# Mutations in a minibinder against UPF0738 protein AN957_08970

The target was UPF0738 protein AN957_08970 from Bacillaceae.

Target sequence: MKKKIKIINAEWNKNEELVLHVEEGASILEMKPMGQMLVDSDQLAFIYVVDKDDEYTYISIPESTWPKLKNALENCTAIYITDQNEQLLLTDFHEELSYLIENIKGNSNYGEVMVEKVEALFV

Starting minibinder: MYYYFRYELKDGRLILNLIYPKGGKWKVLSLVVTPESTSEEEIEKIKEKALKFLKEVVDFLNQ

The predicted pose of the binder on its target:
Amino acid sequence: MKKKIKIINAEWNKNEELVLHVEEGASILEMKPMGQMLVDSDQLAFIYVVDKDDEYTYISIPESTWPKLKNALENCTAIYITDQNEQLLLTDFHEELSYLIENIKGNSNYGEVMVEKVEALFV
Amino acid sequence: MYYYFRYELKDGRLILNLIYPKGGKWKVLSLVVTPESTSEEEIEKIKEKALKFLKEVVDFLNQ
Repeated sequence: MKKKIKIINAEWNKNEELVLHVEEGASILEMKPMGQMLVDSDQLAFIYVVDKDDEYTYISIPESTWPKLKNALENCTAIYITDQNEQLLLTDFHEELSYLIENIKGNSNYGEVMVEKVEALFV
Repeated sequence: MYYYFRYELKDGRLILNLIYPKGGKWKVLSLVVTPESTSEEEIEKIKEKALKFLKEVVDFLNQ
């Protein structure tokens, strides 16, 4: 069954790496990172795609976490998701997110709100 | 359901946008792919795969 899982919190670990917490009740066990990201202008979110049980799961990363994503990009730090039992490295995250951000800036196709928020934060 | 699919090749990257109406506004689901070459065959292959994938994602996320 395809799933959407929301990130509800972001924090730094002991190694100053970013850890994104999935919503309560969600499990990341046996997920495989796919290295693919999407822009979701409707939800004002970036989506990271993972594989679980031969189906895609969409990890929704909302604008509330974006200040920490900015810092992670600037410092080239690893980004993980966790359900408090398991931790998963999100491969290719920095490269994928950088491409998406660069293409949103000044691009009215993404809508006024998305563009304004990205430009204000990721400058 | 009515979708527009657009693409742009910029700085060696292919930006692929699925554009759809929701709540009286246009929404975008998009991804970026770095093609191995800028040949017409390679670009068309990526466009075809991306359109299929983005449609599946939009249909899922809006249900």

Nothing here was measured; all structures and outcomes were computed.

## The binder's strands and helix end

For R13L/K27Y/S30W, the predicted binding verdict was strongly unfavorable against the parent, the best design so far. The mutant could not be placed reliably on the target. In the parent, binder R13 lay against target Y99, K27 formed a salt bridge with target D42, and S30 hydrogen-bonded to target Y110. Tryptophan may have been too large for the serine's site.

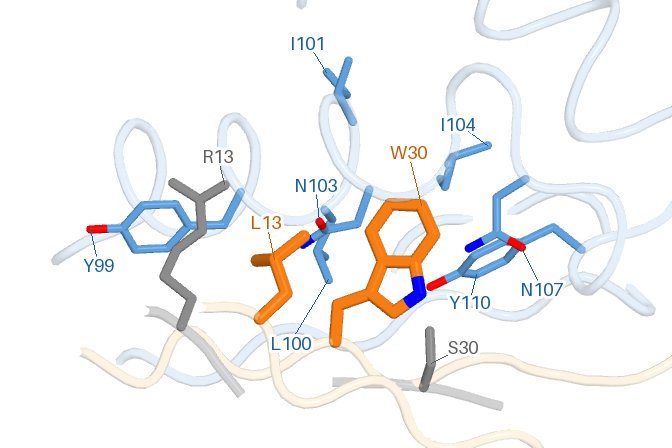
S30W and R13L overlaid on the parent's pose, with old side chains gray, new ones orange and target residues, including Y99, N103 and Y110, blue. Each close-up shows one of several predicted models, with close polar atoms joined by dashes; some don't hold up in repeat predictions, and the text doesn't count them.

The V32L/N62W mutant was judged detrimental to predicted binding. Binder residue 32 kept target Y99, exchanged target L100 for E96 and gained a backbone hydrogen bond to target Q36. Binder W62 reached target D40 and D42, while binder L29 lost target L38. The added contacts did not explain the decline.

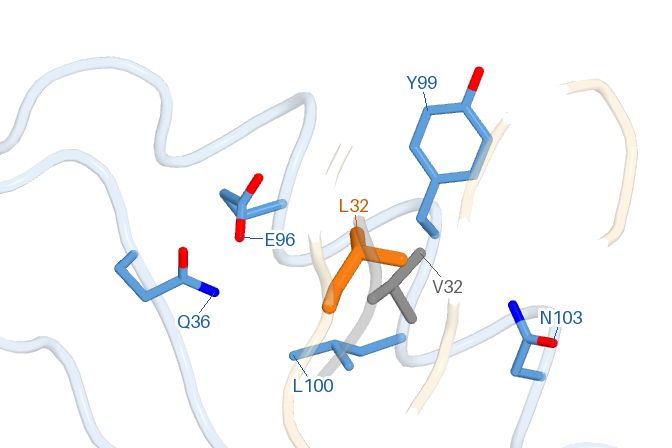
V32L beside target Q36, E96, Y99 and L100.

Put simply, V28S/L29Y was predicted to make the binder stick far less tightly. No dependable complex emerged. Binder V28 had paired backbones with target S41 and touched target Y110, while L29 had rested on target L38 and D40. Either mutation could have disturbed this strand pairing.

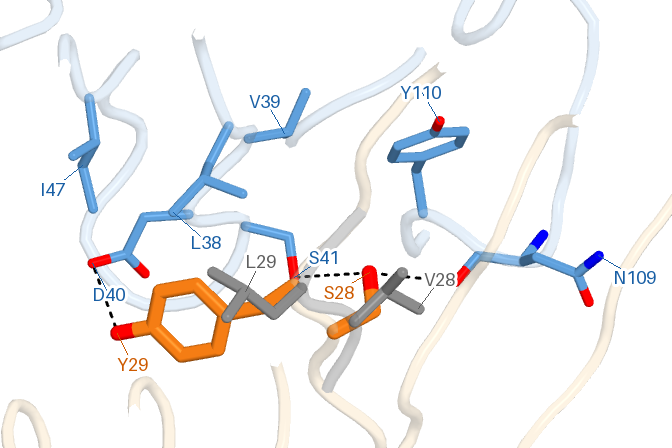
V28S and L29Y with target L38, D40, S41 and Y110.

For V28L/F60M, computed affinity fell sharply relative to the parent. The binding mode became uncertain. Leucine preserved the hydrophobic character of binder V28 but changed its shape, and methionine replaced a ring that had lain against target K2, K3, K4 and Y58.

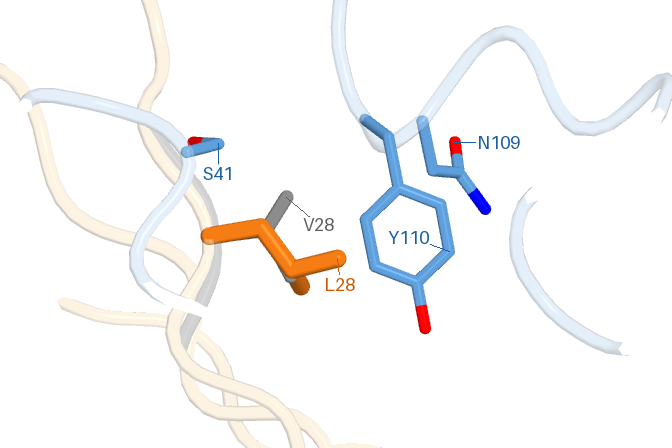
V28L near target S41, N109 and Y110.

The R13V/I15Y/S30F mutant was modelled as a much weaker binder than the parent. It had no trustworthy pose. The replaced residues had contacted target Y99, N103 and Y110, respectively. A ring at binder position 30 again removed the serine hydroxyl and may have crowded the backbone pairing with target V39.

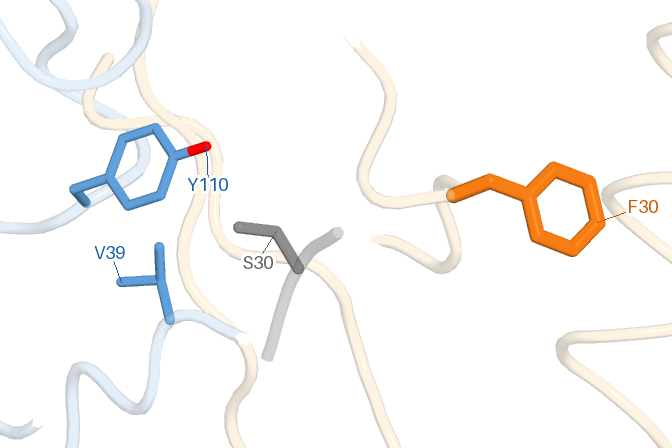
S30F overlaid on the parent's pose, with target V39 and Y110.

The predicted verdict on Y20R/F60L/N62D was unfavorable. Binder R20 made no persistent contact, and L60 kept target K3, K4 and Y58 but lost K2. Binder D62 sat near target D42, suggesting repulsion between like charges. Binder L29 and V57 also lost target L38, although K27 gained a salt bridge with target D40.

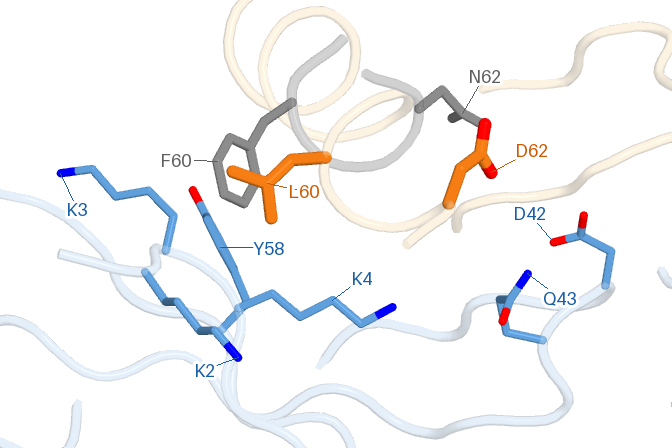
F60L and N62D with target K2, K3, K4, D42 and Y58.

V28S/V32L/E56Y was rated highly detrimental to modelled binding. Its position on the target was unresolved. Binder E56 had made no lasting contact, whereas both valines had lain against target helices. Each valine mutation had already appeared in a poorer mutant, though never alone.

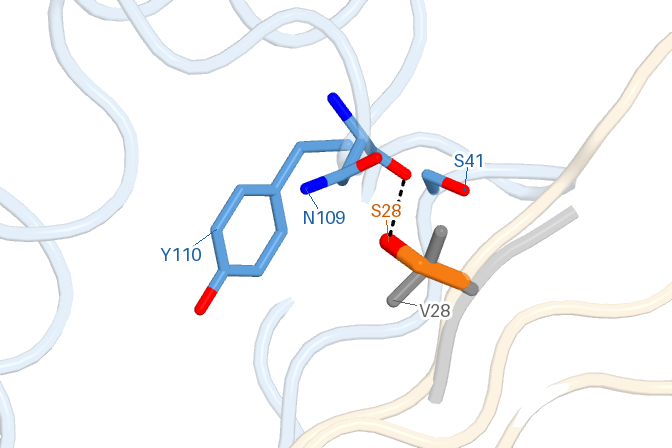
V28S beside target S41, N109 and Y110.

In short, K10S/Y20N/V28H was expected to loosen binding greatly. No credible pose was obtained. Binder K10 and Y20 had only grazed the target, so losing V28 from the paired strand seemed the likeliest cause, although effects on the binder's own fold remained possible.

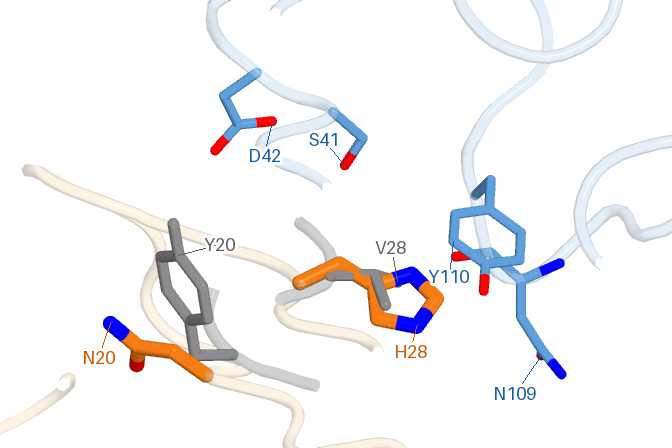
V28H and Y20N with target S41, D42, N109 and Y110.

## The target's sheet and neighboring helices

For L31M/V57A/F60A, predicted affinity rose greatly, and this mutant became the parent. Binder M31 kept target L38 and added Q36. On the binder helix, both alanines retained target Y58, while A57 gave up target L38 and A60 gave up target K2 and K4. Binder F53 newly reached target Q36 and V49, and the backbone of binder V32 hydrogen-bonded to target Q36. Smaller helix side chains and a flexible methionine may have let the binder settle more closely on the sheet, but no mutation was tested alone.

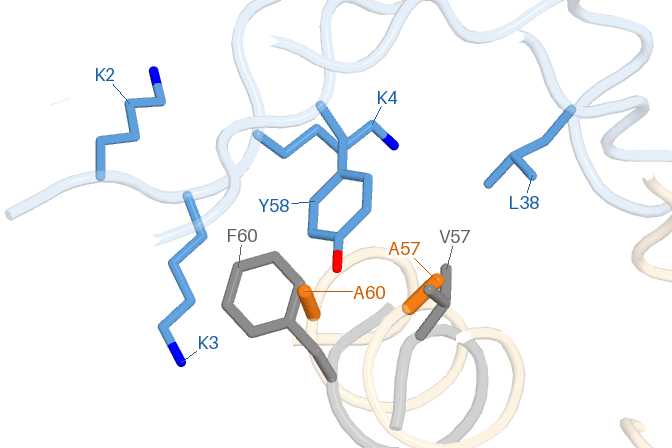
F60A and V57A with target K2, K3, K4, L38 and Y58.

The S30Y/A57F mutant was predicted to be a far weaker binder than the new parent. It yielded no reliable complex. Both mutations put rings where small side chains had met target tyrosines, Y110 for binder S30 and Y58 for binder A57, so crowding was plausible at either site.

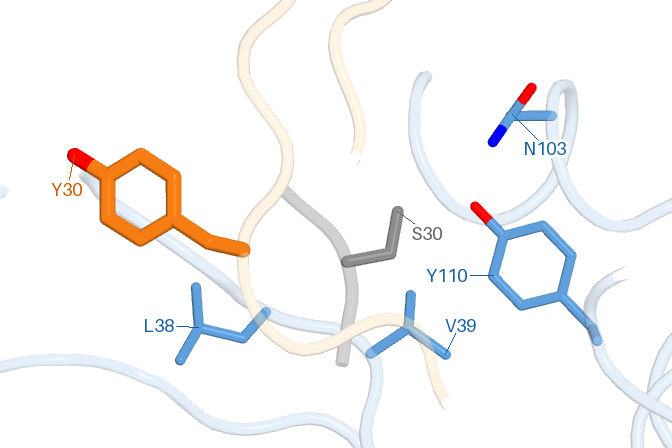
S30Y overlaid on the parent's pose, with target L38, V39, N103 and Y110.

For V28T/M31Y, the computed verdict was strongly unfavorable. Binder T28 kept the valine's contacts and added a hydrogen bond to the backbone of target N109, while Y31 still touched target Q36 and L38. However, binder V32 lost its bond to target Q36, and F53 lost target V49. The rigid tyrosine may have undone the closer fit, or position 28 may have tolerated polarity poorly.

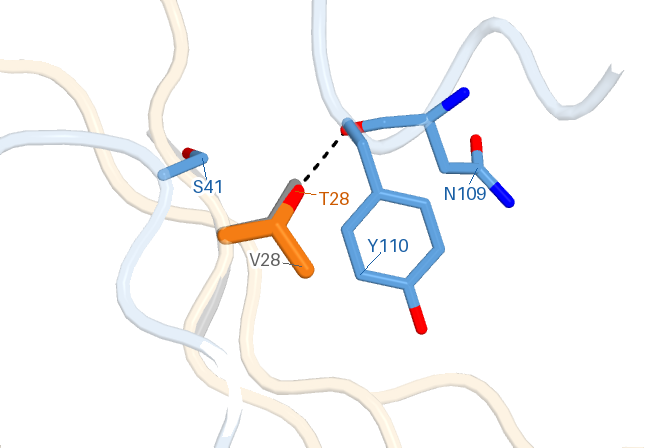
V28T with target S41, N109 and Y110.

I15Q/F53L/E56W proved highly detrimental in the prediction. Binder Q15 hydrogen-bonded to target N103, N107 and Y110, and binder W56 lay against target Y56. However, binder L53 lacked the phenylalanine's contacts with target Q36 and V49. The new polar bonds, which must compete with water, may not have repaid the lost packing.

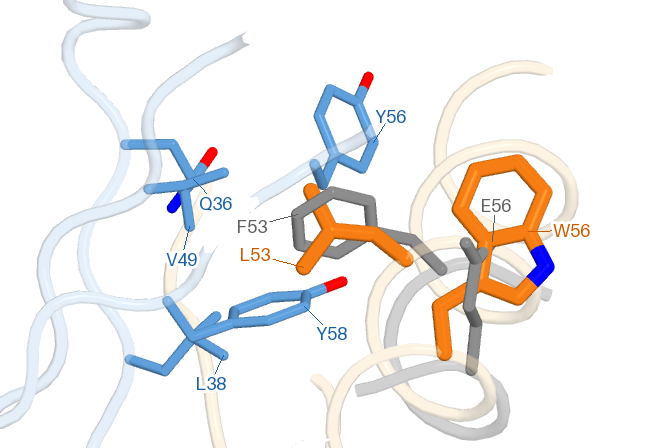
F53L and E56W with target Q36, L38, V49, Y56 and Y58.

Put simply, I15H/V32I/E56K made the modelled binder stick less tightly. Binder H15 hydrogen-bonded to target N103, I32 added target L100, and K56 only brushed target Y58. The hydrogen bond from binder S30 to target Y110 disappeared, perhaps outweighing those gains.

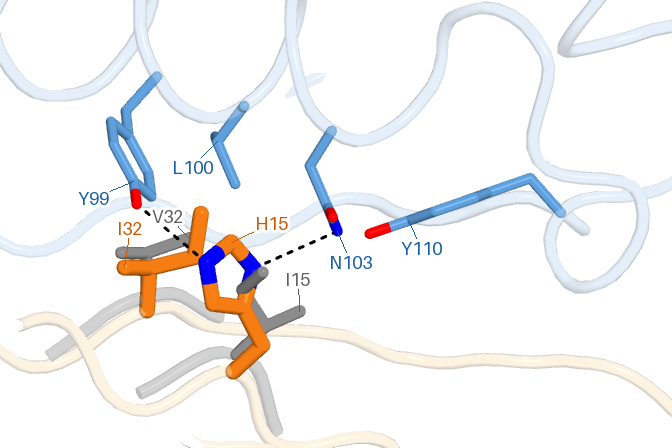
V32I and I15H among target Y99, L100, N103 and Y110.

For K27R/F53Y, expected affinity dropped steeply. Binder R27 preserved the salt bridge with target D42, while Y53 kept target Q36, V49 and Y56 but lost L38. A hydroxyl may have suited this largely hydrophobic patch poorly, though so modest a contact change did not explain the size of the drop.

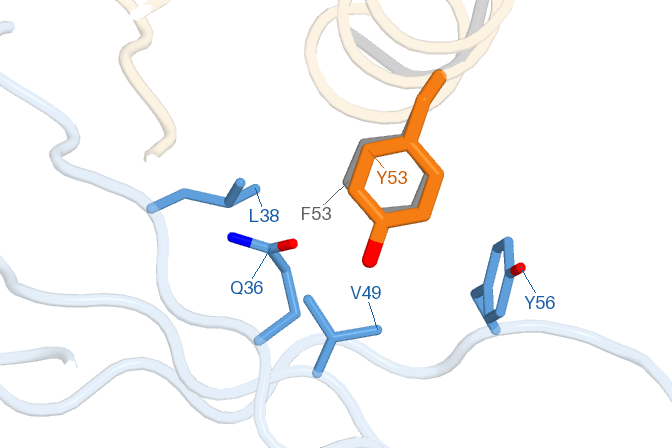
F53Y with target Q36, L38, V49 and Y56.

## The target's D42 loop and helical face

The K22R/K27N mutant differed little from the parent in predicted binding and was not retained. Binder R22 kept a salt bridge with target D42, whereas N27 touched that residue without pairing charges. Binder K25 formed a new bridge to it, suggesting that nearby positive residues could substitute for one another.

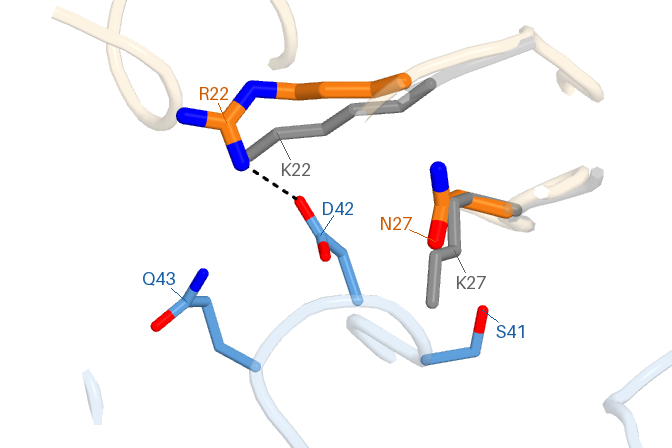
K22R and K27N beside target S41, D42 and Q43.

The modelled verdict on R13Y/E56W was strongly unfavorable. No convincing pose remained. In the parent, binder R13 had formed a salt bridge with target E95 and a hydrogen bond with target Y99, while E56 had only skimmed target Y56 and Y58. Losing the arginine or adding bulk to the helix could have been responsible.

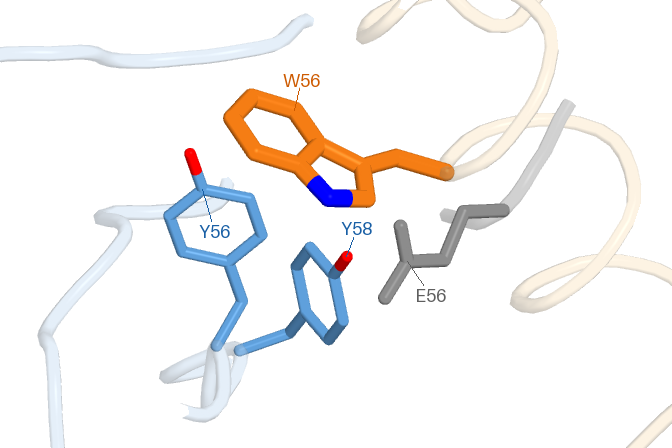
E56W overlaid on the parent's pose, near target Y56 and Y58.

I19F/V32T was judged beneficial to predicted binding and became the parent. Binder F19 reached target N109, where isoleucine had made no stable contact. Binder T32 kept the valine's contacts with target Q36 and Y99 and added a hydrogen bond to target N103. Threonine offered a hydroxyl on a valine-like shape, but either mutation could have supplied the gain.

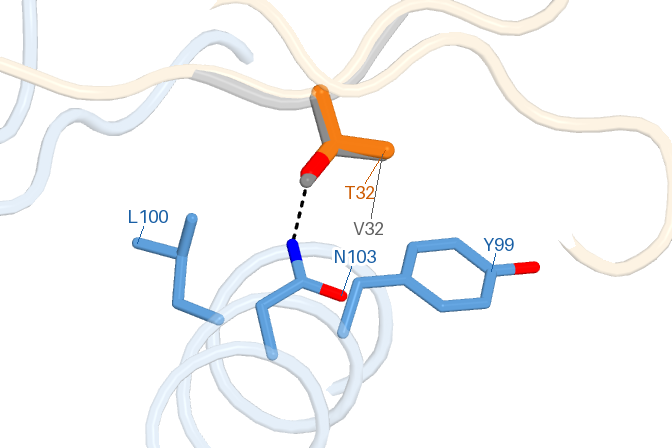
V32T with target Y99, L100 and N103.

In short, T32E/K55V was predicted to leave binding about as tight as before, and the parent was kept. Binder E32 lost the hydrogen bond to target N103 but gained contact with target L100. Binder position 55 had no lasting target contact before or after. The bond to target N103 therefore appeared replaceable.

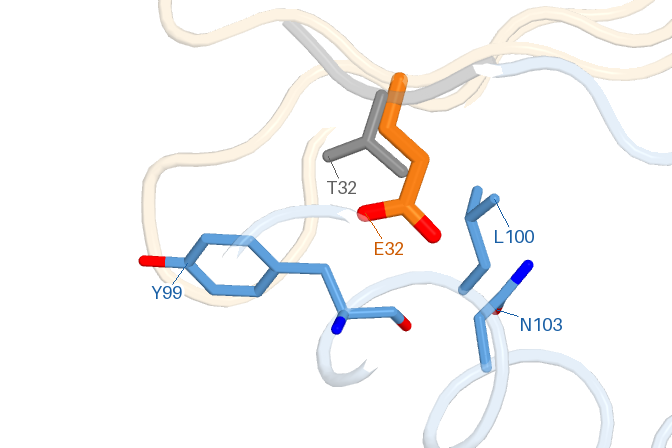
T32E with target Y99, L100 and N103.

## The whole interface

The best design carried I19F/L31M/V32T/V57A/F60A. Its interface was modelled with confidence, and it was predicted to bind far better than the starting minibinder.

Final sequence: MYYYFRYELKDGRLILNLFYPKGGKWKVLSMTVTPESTSEEEIEKIKEKALKFLKEAVDALNQ

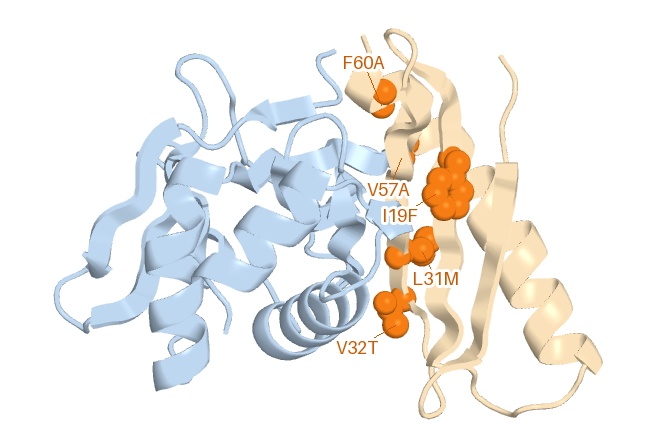
The final complex, with the target pale blue, the binder pale orange and side chains changed from the start shown as orange spheres.

The predictions favored a binder strand paired with the backbone of target V39 and S41, with binder V28 and the small, hydrogen-bonding S30 against target Y110. Over the target's sheet, they favored hydrophobic binder L29, M31, F53 and L61, together with alanines at 57 and 60 facing target Y58. The best design also kept positive side chains near target D42, and met target Y99, N103 and N109 with binder R13, I15 and F19. Binder position 32 accepted threonine or glutamate.

The predictions disfavored mutants that replaced binder R13, V28 or F53, put aromatic rings at binder positions 30, 56 or 57, or brought a negative charge near target D42. Each of these changes came with others, so individual blame remained an inference. Overall, predicted binding seemed to depend more on a close fit along the target's sheet than on larger side chains or extra hydrogen bonds.